# An antibody Fv against a PqqD family protein

The target was a PqqD family protein from Enterobacterales: MNEKFFFISEDVKWKEVNESIIIDPDYALNSTAAFVFKRITDGLSNLQIADALSMEFDADISVITADLEDLLQDMQEEKIIKEATQRN

The starting Fv, numbered sequentially along each chain: VH: QVQLVQSGAEVKKPGASVKVSCKGSGYYFFFTSNHWVRQAPGQRLEWIGEIEAMNGETYYNQKFKGRVTLTVDISASTAYMELSSLRSEDTAVYYCARHTSKYILRRFHFVWGQGTLVTVSS VL: DVVMTQSPLSLPVTPGEPASISCRSSQSLLDEFGFNLLNWYLQKPGQSPQLLIYGASTRKSGVPDRFSGSGSGTDFTLKISRVEAEDVGVYYCMQNLEYPLTFGQGTKVEIK

In silico complex, binder last:
Amino acid sequence: MNEKFFFISEDVKWKEVNESIIIDPDYALNSTAAFVFKRITDGLSNLQIADALSMEFDADISVITADLEDLLQDMQEEKIIKEATQRN
Amino acid sequence: QVQLVQSGAEVKKPGASVKVSCKGSGYYFFFTSNHWVRQAPGQRLEWIGEIEAMNGETYYNQKFKGRVTLTVDISASTAYMELSSLRSEDTAVYYCARHTSKYILRRFHFVWGQGTLVTVSS
Amino acid sequence: DVVMTQSPLSLPVTPGEPASISCRSSQSLLDEFGFNLLNWYLQKPGQSPQLLIYGASTRKSGVPDRFSGSGSGTDFTLKISRVEAEDVGVYYCMQNLEYPLTFGQGTKVEIK
């Protein structure tokens, strides 16, 4: 998996309420997607997010990496995130 | 393109246990919530519980607490529901359902398995 | 538990005519963000439930526009502007504001 950085799309307004992420107007992220979303806002790459997940949860890094790629692709298709050409 | 395939129909005697499996493919299982719902003949749909794959956290309908155990096998992309101390009233079709999305519009969009008939008879 | 009450429980319809199904919850389904956590499902004979409407009024992608949902808080309505033969089955409302998630009794729609 090649290292990639992402940023939150400019049209997406979001906020953290308690431990949930709300994406205005119609979205609330569950705890698992919020984990990934928060690390994107902190500037972590896909590889760094995969490492964070493998350290936090008892799951095989290969499963985590494959599932993370699918989740990030879905978030891009929904225009929540975009791939950066450089760090944001 | 998530597809959920459940294990086959079961016939059990009162007092036994049943374990139903739900295997998915073509999706990010690690980041899903996995729900179980049943429907007795002629009755409404009844929610049993939920397990989050990432952290193993479970939420049970109090009606079933103590008799139901939800588990996941992340490497096999499979969720399990085990119901113990079976009674004739537990005769139902048991469905697994998964959220395939992370935002509220998709949080309520279950992808359903085909259902597993469990029959409890003496 | 949040009690979901549907009416009518049986709804025979003539093809091409409208249908209306009511769902009432024992407490408000508005969450802290202003969303109504109310879904409508159709279970066709021998099939798993399929989502029609979420958030009380939003059609799932691919659902025909003859289906519409309305209401807020405790009172909700599903309308079918012109019932077609493939619309037969049992319609359920479901709340997902509070655990346990709960369903209405179901409304059986059938052609008369």
């Amino acid at each position: 998996m090649n290292e990639k950085f992402f940023f939150i799309s400019e049209d997406v307004k979001w906020k953290e309420v308690n431990e949930s992420i709300i994406i205005d107007p119609d979205y609330a992220l569950n705890s698992t997607a919020a984990f990934v979303f928060k690390r994107i806002t902190d500037g972590l790459s896909n590889l760094q997010i995969a490492d964070a997940l493998s350290m936090e949860f008892d799951a095989d890094i290969s499963v985590i990496t494959a599932d993370l790629e699918d989740l990030l692709q879905d978030m891009q298709e929904e225009k929540i995130i975009k791939e950066a050409t450089q760090r944001n | 393109q998530v597809q959920l395939v459940q294990s086959g129909a079961e016939v059990k005697k009162p007092g036994a246990s049943v374990k139903v499996s739900c295997k998915g493919s073509g999706y990010y299982f690690f980041f899903t919530s996995n729900h179980w719902v049943r429907q007795a003949p002629g009755q409404r749909l009844e929610w049993i519980g939920e397990i989050e794959a990432m952290n193993g956290e479970t939420y049970y309908n109090q009606k079933f607490k103590g008799r139901v155990t939800l588990t996941v096998d992340i490497s096999a992309s499979t969720a399990y529901m085990e119901l113990s101390s079976l009674r004739s009233e537990d005769t139902a079709v048991y469905y697994c359902a998964r959220h395939t999305s992370k935002y509220i519009l998709r949080r309520f969009h279950f992808v359903w398995g085909q259902g597993t008939l469990v029959t409890v008879s003496s | 538990d949040v009690v979901m009450t549907q009416s009518p429980l049986s709804l025979p319809v003539t093809p091409g005519e409208p249908a209306s199904i009511s769902c009432r919850s024992s407490q408000s389904l508005l969450d802290e963000f202003g969303f109504n956590l109310l879904n409508w499902y159709l279970q066709k004979p021998g099939q798993s439930p399929q989502l029609l409407i979420y958030g009380a009024s939003t059609r799932k992608s691919g659902v025909p526009d003859r289906f519409s949902g309305s209401g807020s808080g405790t009172d909700f309505t599903l309308k079918i502007s012109r019932v077609e033969a493939e619309d037969v089955g049992v319609y359920y409302c479901m709340q997902n504001l509070e655990y346990p998630l709960t369903f209405g009794q179901g409304t059986k729609v059938e052609i008369k």

All structures and outcomes here were predicted by computation, and none was measured in an experiment.

## Heavy CDR3 and CDR1

The first design swapped heavy leucine 105, which lay against target Tyr27, to arginine. Predicted binding was weaker, so the start remained the running best. The variant could not be placed reliably on the target, but a long, positive side chain may have suited this spot poorly.

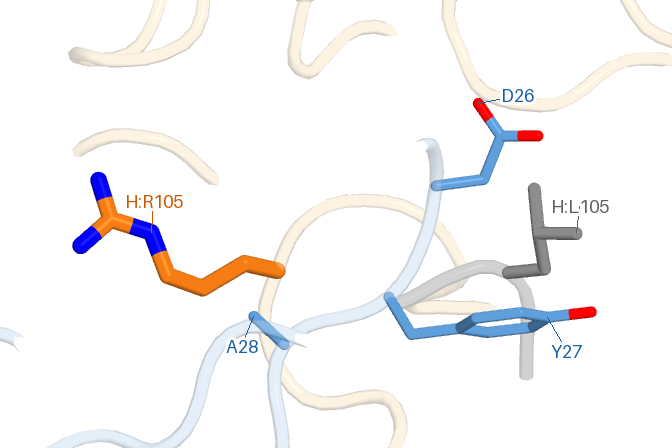
Heavy leucine 105 (gray) to arginine (orange), overlaid on the earlier pose, with target Asp26, Tyr27 and Ala28 in blue. Only one of the repeated predictions is pictured each time, with dashes for its possible hydrogen bonds; the discussion ignores those that don't recur across predictions.

Next came heavy phenylalanine 31 to glycine. The ring had nestled among target Thr32, Val36, Leu53, Asp67, Leu68 and Leu71, and the backbone had hydrogen-bonded to Thr32. The swap was predicted to be harmful. No trustworthy structure emerged, though glycine would presumably have left this largely hydrophobic pocket empty.

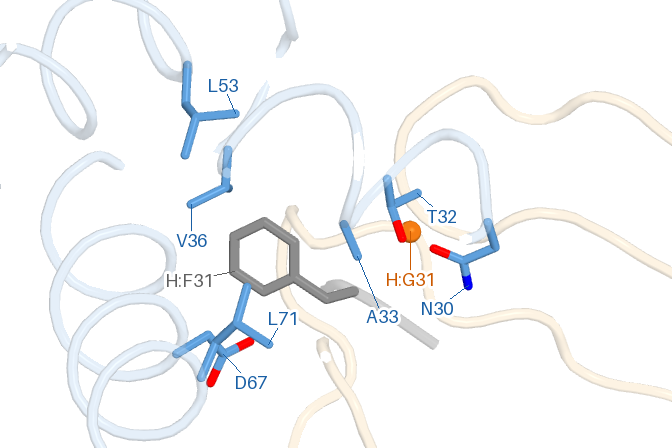
Heavy phenylalanine 31 to glycine, overlaid on the earlier pose, with target Thr32, Val36, Leu53 and Leu71.

Heavy isoleucine 104, which only grazed target Ala28, was changed to arginine. This weakened predicted binding and left the arrangement of the complex uncertain. So faint an original contact did not explain the loss.

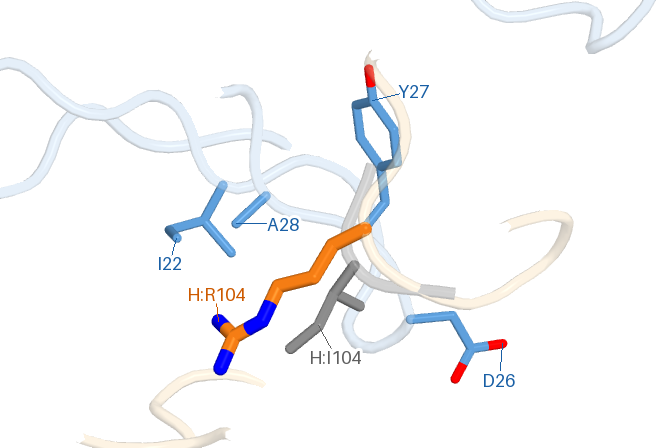
Heavy isoleucine 104 to arginine, with target Ile22, Asp26, Tyr27 and Ala28.

Heavy tyrosine 103 to valine replaced a residue that had no lasting contact with the target. The swap was predicted to be harmless, but brought no gain and was not kept. Valine made no stable contact either. Heavy Ile104 reached target Met75 while heavy Arg106 lost its salt bridge to target Glu78, changes that may have offset each other.

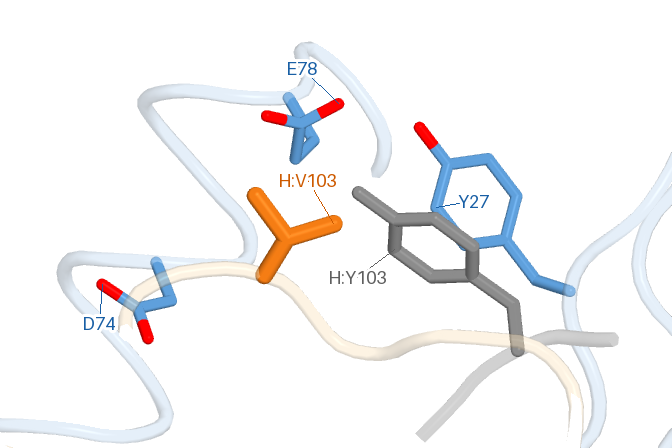
Heavy tyrosine 103 to valine, with the earlier binder superimposed, near target Tyr27, Asp74 and Glu78.

## The heavy loops and light CDR1

One design combined heavy methionine 54 to isoleucine, asparagine 55 to serine and leucine 105 to glutamate. The methionine had touched target Thr32 and Phe57, the asparagine Phe57, and the leucine Tyr27. Predicted binding was about the same, and the running best stood. All three replacements kept those partners, and heavy Ile54 added target Ala59. Among other shifts, heavy Arg106 gained a salt bridge to target Asp26, while heavy Phe30 traded target Phe57 and Ala59 for Thr32. Gains and losses seemed to balance.

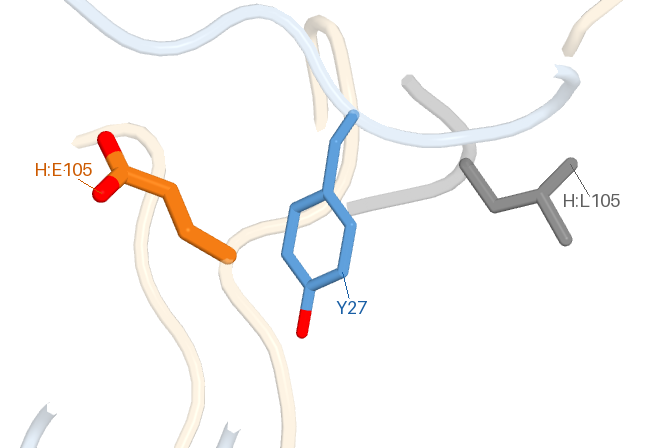
Heavy leucine 105 to glutamate, with the earlier binder superimposed, beside target Tyr27.

Heavy phenylalanine 31, seated in the pocket lined by target Val36, Leu53, Leu68 and Leu71, was swapped to glutamine. The result was weaker predicted binding, with no dependable placement. A polar amide was probably a poor substitute for a ring among these hydrophobic side chains.

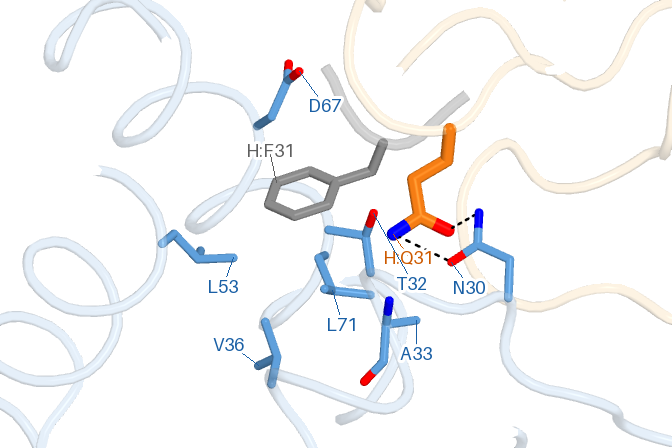
Heavy phenylalanine 31 to glutamine, with target Thr32, Val36, Leu53 and Leu71.

Heavy arginine 106 to lysine came with light phenylalanine 33 to lysine and light phenylalanine 35 to methionine. The old residues had contacted, respectively, target Glu78, target Val17 and Ile22, and target Pro25. Together the swaps were predicted to be harmful. The modelled complex was too uncertain to read, and no single swap could be blamed.

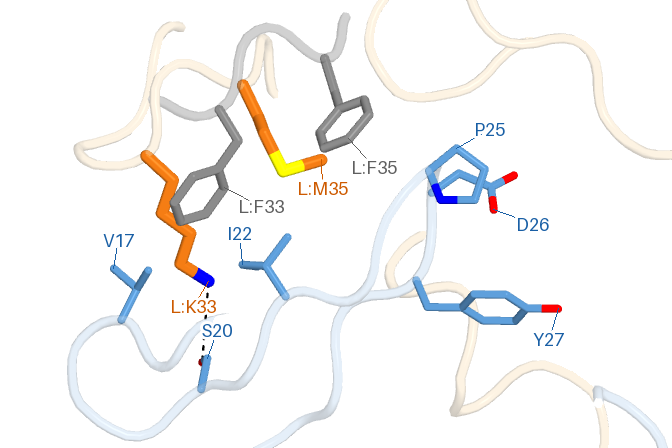
Light phenylalanine 33 to lysine and phenylalanine 35 to methionine, with target Val17, Ile22 and Pro25.

## Heavy CDR2

Heavy methionine 54, resting on target Thr32 and Phe57, became tyrosine. Predicted binding weakened, and no clear binding geometry was found. Since isoleucine had been tolerated alongside other swaps, the rigid, bulkier ring may have been too much for this site.

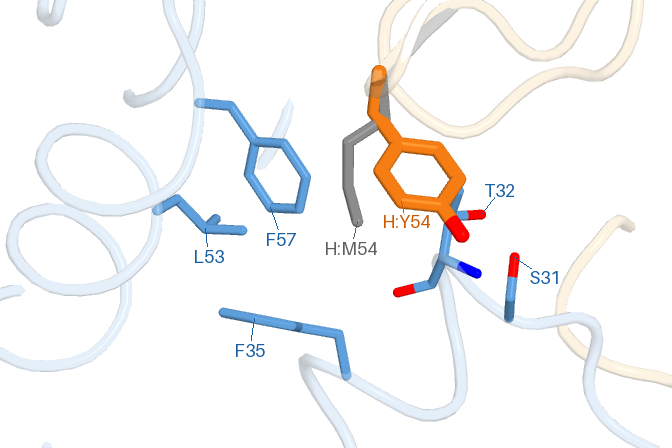
Heavy methionine 54 to tyrosine, overlaid on the earlier pose, with target Thr32, Phe35 and Phe57.

Heavy glutamate 57, which had no consistent partner on the target, was swapped to lysine. This was predicted to be helpful, and the design became the running best. The lysine formed a salt bridge with target Glu19, and heavy Glu52 gained contacts with target Asn30 and Ser31, although a few contacts elsewhere lapsed. Reversing the charge probably turned repulsion from Glu19 into attraction.

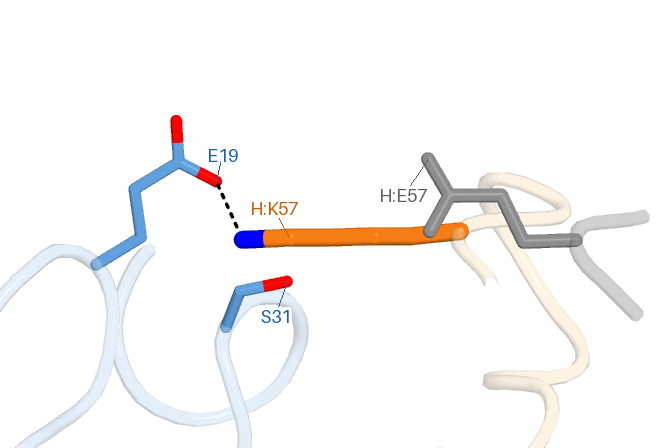
Heavy glutamate 57 to lysine, with target Glu19 and Ser31.

## The target's pocket and Asp24 to Asp26 loop

With heavy Lys57 carried forward, a design joined heavy phenylalanine 31 to tryptophan, heavy arginine 106 to serine and light tyrosine 54 to threonine. The phenylalanine had filled the pocket, the arginine had leaned on target Tyr27, and the tyrosine had brushed target Asp26. Predicted binding was weaker. Tryptophan kept the pocket contacts and added a hydrogen bond to the backbone of target Asp67, but serine scarcely reached the target and threonine lost touch. Light Glu32 also lost a salt bridge to target Lys15. The cost may have arisen outside the pocket, though the swaps were not separated.

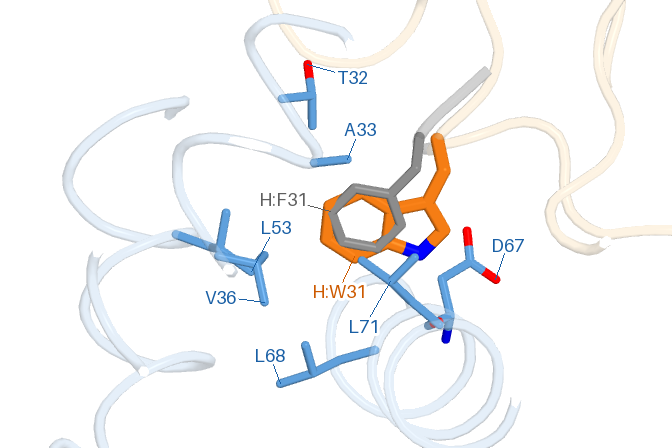
Heavy phenylalanine 31 to tryptophan, with target Val36, Leu53, Asp67, Leu68 and Leu71.

Light phenylalanine 35, by then lying against target Asp26, was changed to asparagine. Predicted binding was far stronger, making this the running best. The asparagine hydrogen-bonded to target Asp24 and to the backbone of Pro25, and also sat against that proline. Farther off, heavy Tyr28 regained target Asp74 and heavy Phe30 reached target Val63. A small hydrogen-bond donor likely matched this acidic loop better than a nonpolar ring.

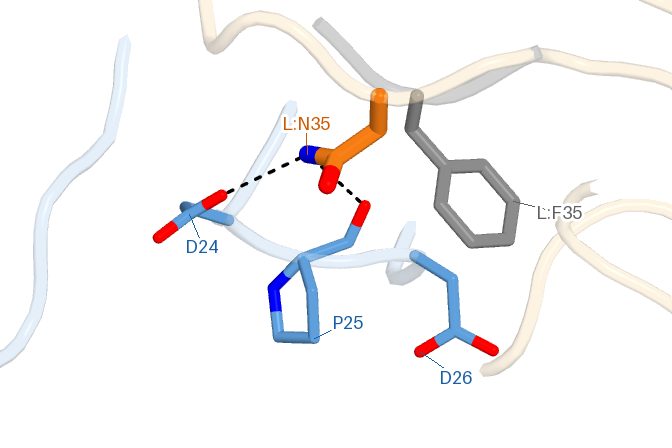
Light phenylalanine 35 to asparagine, with target Asp24, Pro25 and Asp26.

On that background came heavy glutamate 52 to aspartate, arginine 106 to leucine and arginine 107 to tyrosine. The glutamate had hydrogen-bonded to target Ser31 and Thr32. Heavy Arg106 had formed salt bridges with target Asp26 and Glu78 and a hydrogen bond to Tyr27, while heavy Arg107 had touched target Ile22 and Ala28 and paired backbones with Asp26. The combination was predicted to be very harmful. Aspartate kept only a bond to target Ser31, and leucine and tyrosine still touched the target but without the polar links. Shorter reach and the loss of positive charge near acidic residues were both plausible causes.

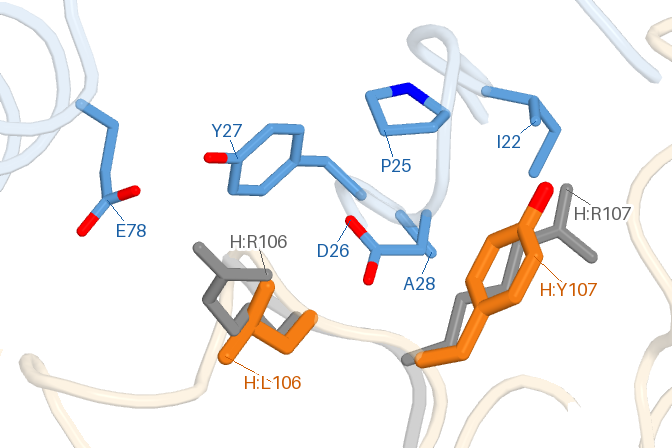
Heavy arginine 106 to leucine and arginine 107 to tyrosine, with target Asp26, Tyr27, Ala28 and Glu78.

## The CDR1 loops of both chains

Heavy tyrosine 28 to serine, phenylalanine 30 to leucine and methionine 54 to leucine were made together. The tyrosine had contacted target Asp70, Leu71 and Asp74, the phenylalanine Val63 and Asp67, and the methionine Thr32 and Phe57. Predicted binding grew stronger, and all three swaps entered the running best. Serine hydrogen-bonded to target Asp70, heavy Leu30 added target Ile64, and heavy Leu54 kept the methionine's partners. Smaller side chains may have fitted the target helix more closely, but the credit belonged to the set.

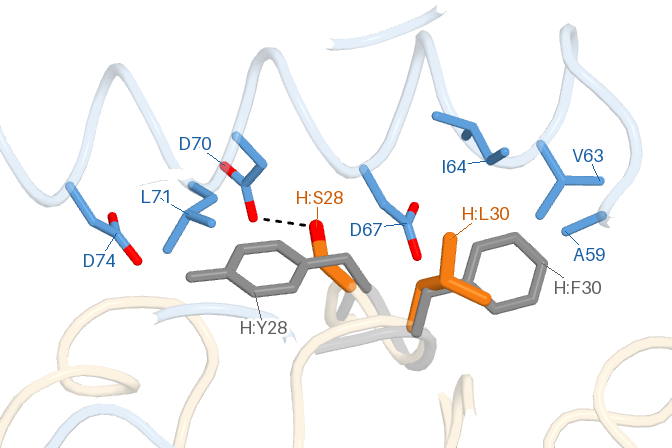
Heavy phenylalanine 30 to leucine and tyrosine 28 to serine, with target Val63, Ile64, Asp67 and Asp70.

Light phenylalanine 33, spread across target Lys13, Trp14, Ile22 and Asp24, was swapped to arginine. Much weaker predicted binding followed. Arginine formed a salt bridge with target Asp24 but lost the other partners, and light Asn35 lost its hydrogen bond to the same aspartate. The new charge pair apparently could not replace the ring's broad packing, and may have competed with the asparagine.

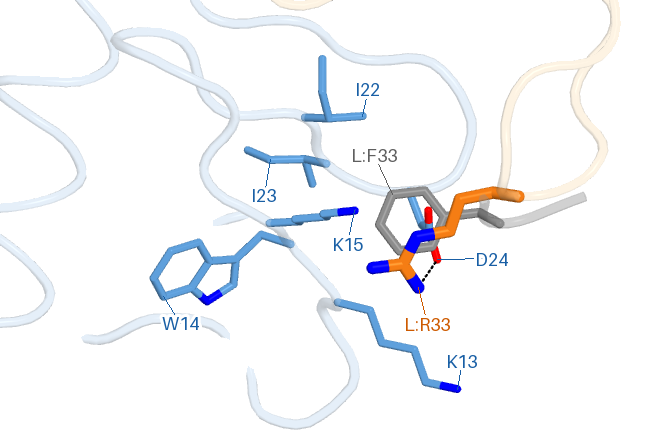
Light phenylalanine 33 to arginine, with target Lys13, Trp14, Ile22 and Asp24.

## Heavy CDR3 and its neighbours

Heavy tyrosine 103, which now skimmed target Asp74, was again swapped to valine. Predicted binding was essentially unchanged, and tyrosine stayed. Valine touched target Glu78, but this position seemed to contribute little with either residue.

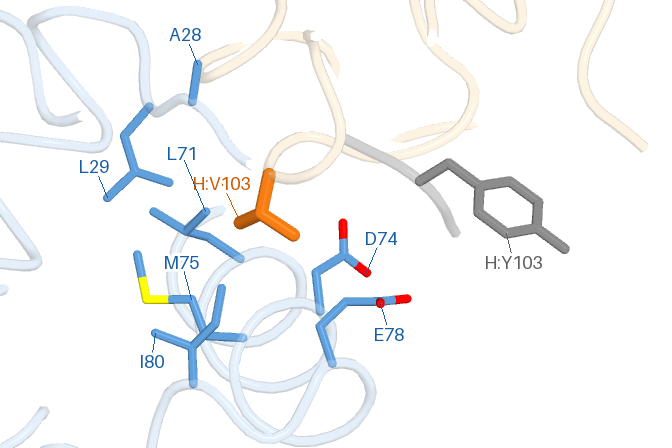
Heavy tyrosine 103 to valine, with the earlier binder superimposed, near target Asp74, Met75 and Glu78.

Another design combined heavy threonine 32 to tyrosine, lysine 57 to histidine and leucine 105 to isoleucine. The threonine had just reached target Asn30, and the lysine had paired with target Glu19. The leucine had lain against target Tyr27, Leu29 and Met75, with a backbone hydrogen bond to Ala28. The set was predicted to be harmful. Tyrosine gained a hydrogen bond to target Asp74, but histidine lost the salt bridge and isoleucine touched only target Asn30. Those losses probably outweighed the new bond.

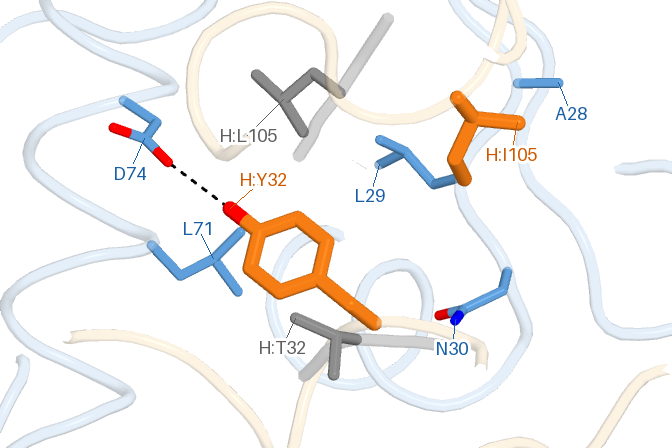
Heavy leucine 105 to isoleucine and threonine 32 to tyrosine, with the earlier binder superimposed, near target Ala28, Leu29, Asn30 and Asp74.

## The whole interface

The best design overall carried heavy Ser28, Leu30, Leu54 and Lys57 with light Asn35, and its predicted binding was far stronger than that of the start.

Its sequence: VH: QVQLVQSGAEVKKPGASVKVSCKGSGYSFLFTSNHWVRQAPGQRLEWIGEIEALNGKTYYNQKFKGRVTLTVDISASTAYMELSSLRSEDTAVYYCARHTSKYILRRFHFVWGQGTLVTVSS VL: DVVMTQSPLSLPVTPGEPASISCRSSQSLLDEFGNNLLNWYLQKPGQSPQLLIYGASTRKSGVPDRFSGSGSGTDFTLKISRVEAEDVGVYYCMQNLEYPLTFGQGTKVEIK

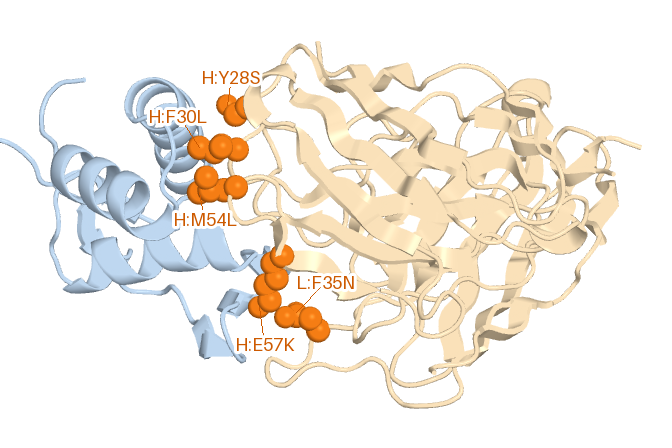
The final complex, with the target in pale blue, the binder in pale orange and the side chains changed from the start as orange spheres.

The predictions favored an aromatic ring at heavy 31 for the target's hydrophobic pocket, and another at light 33 for the patch around target Trp14 and Ile22. Near acidic target residues they favored well-placed polar partners: lysine at heavy 57 for Glu19, and asparagine at light 35 for Asp24. On the less direct evidence of combined swaps, they also favored heavy Glu52, Arg106 and Arg107, a small polar residue at heavy 28, and leucines at heavy 30, 54 and 105. Heavy 103 accepted either tyrosine or valine.

The predictions argued against glycine or glutamine at heavy 31, tyrosine at heavy 54, and arginine at heavy 104, heavy 105 or light 33. Despite the target's many acidic residues, added positive charge was predicted to help only where it found a partner without giving up existing packing.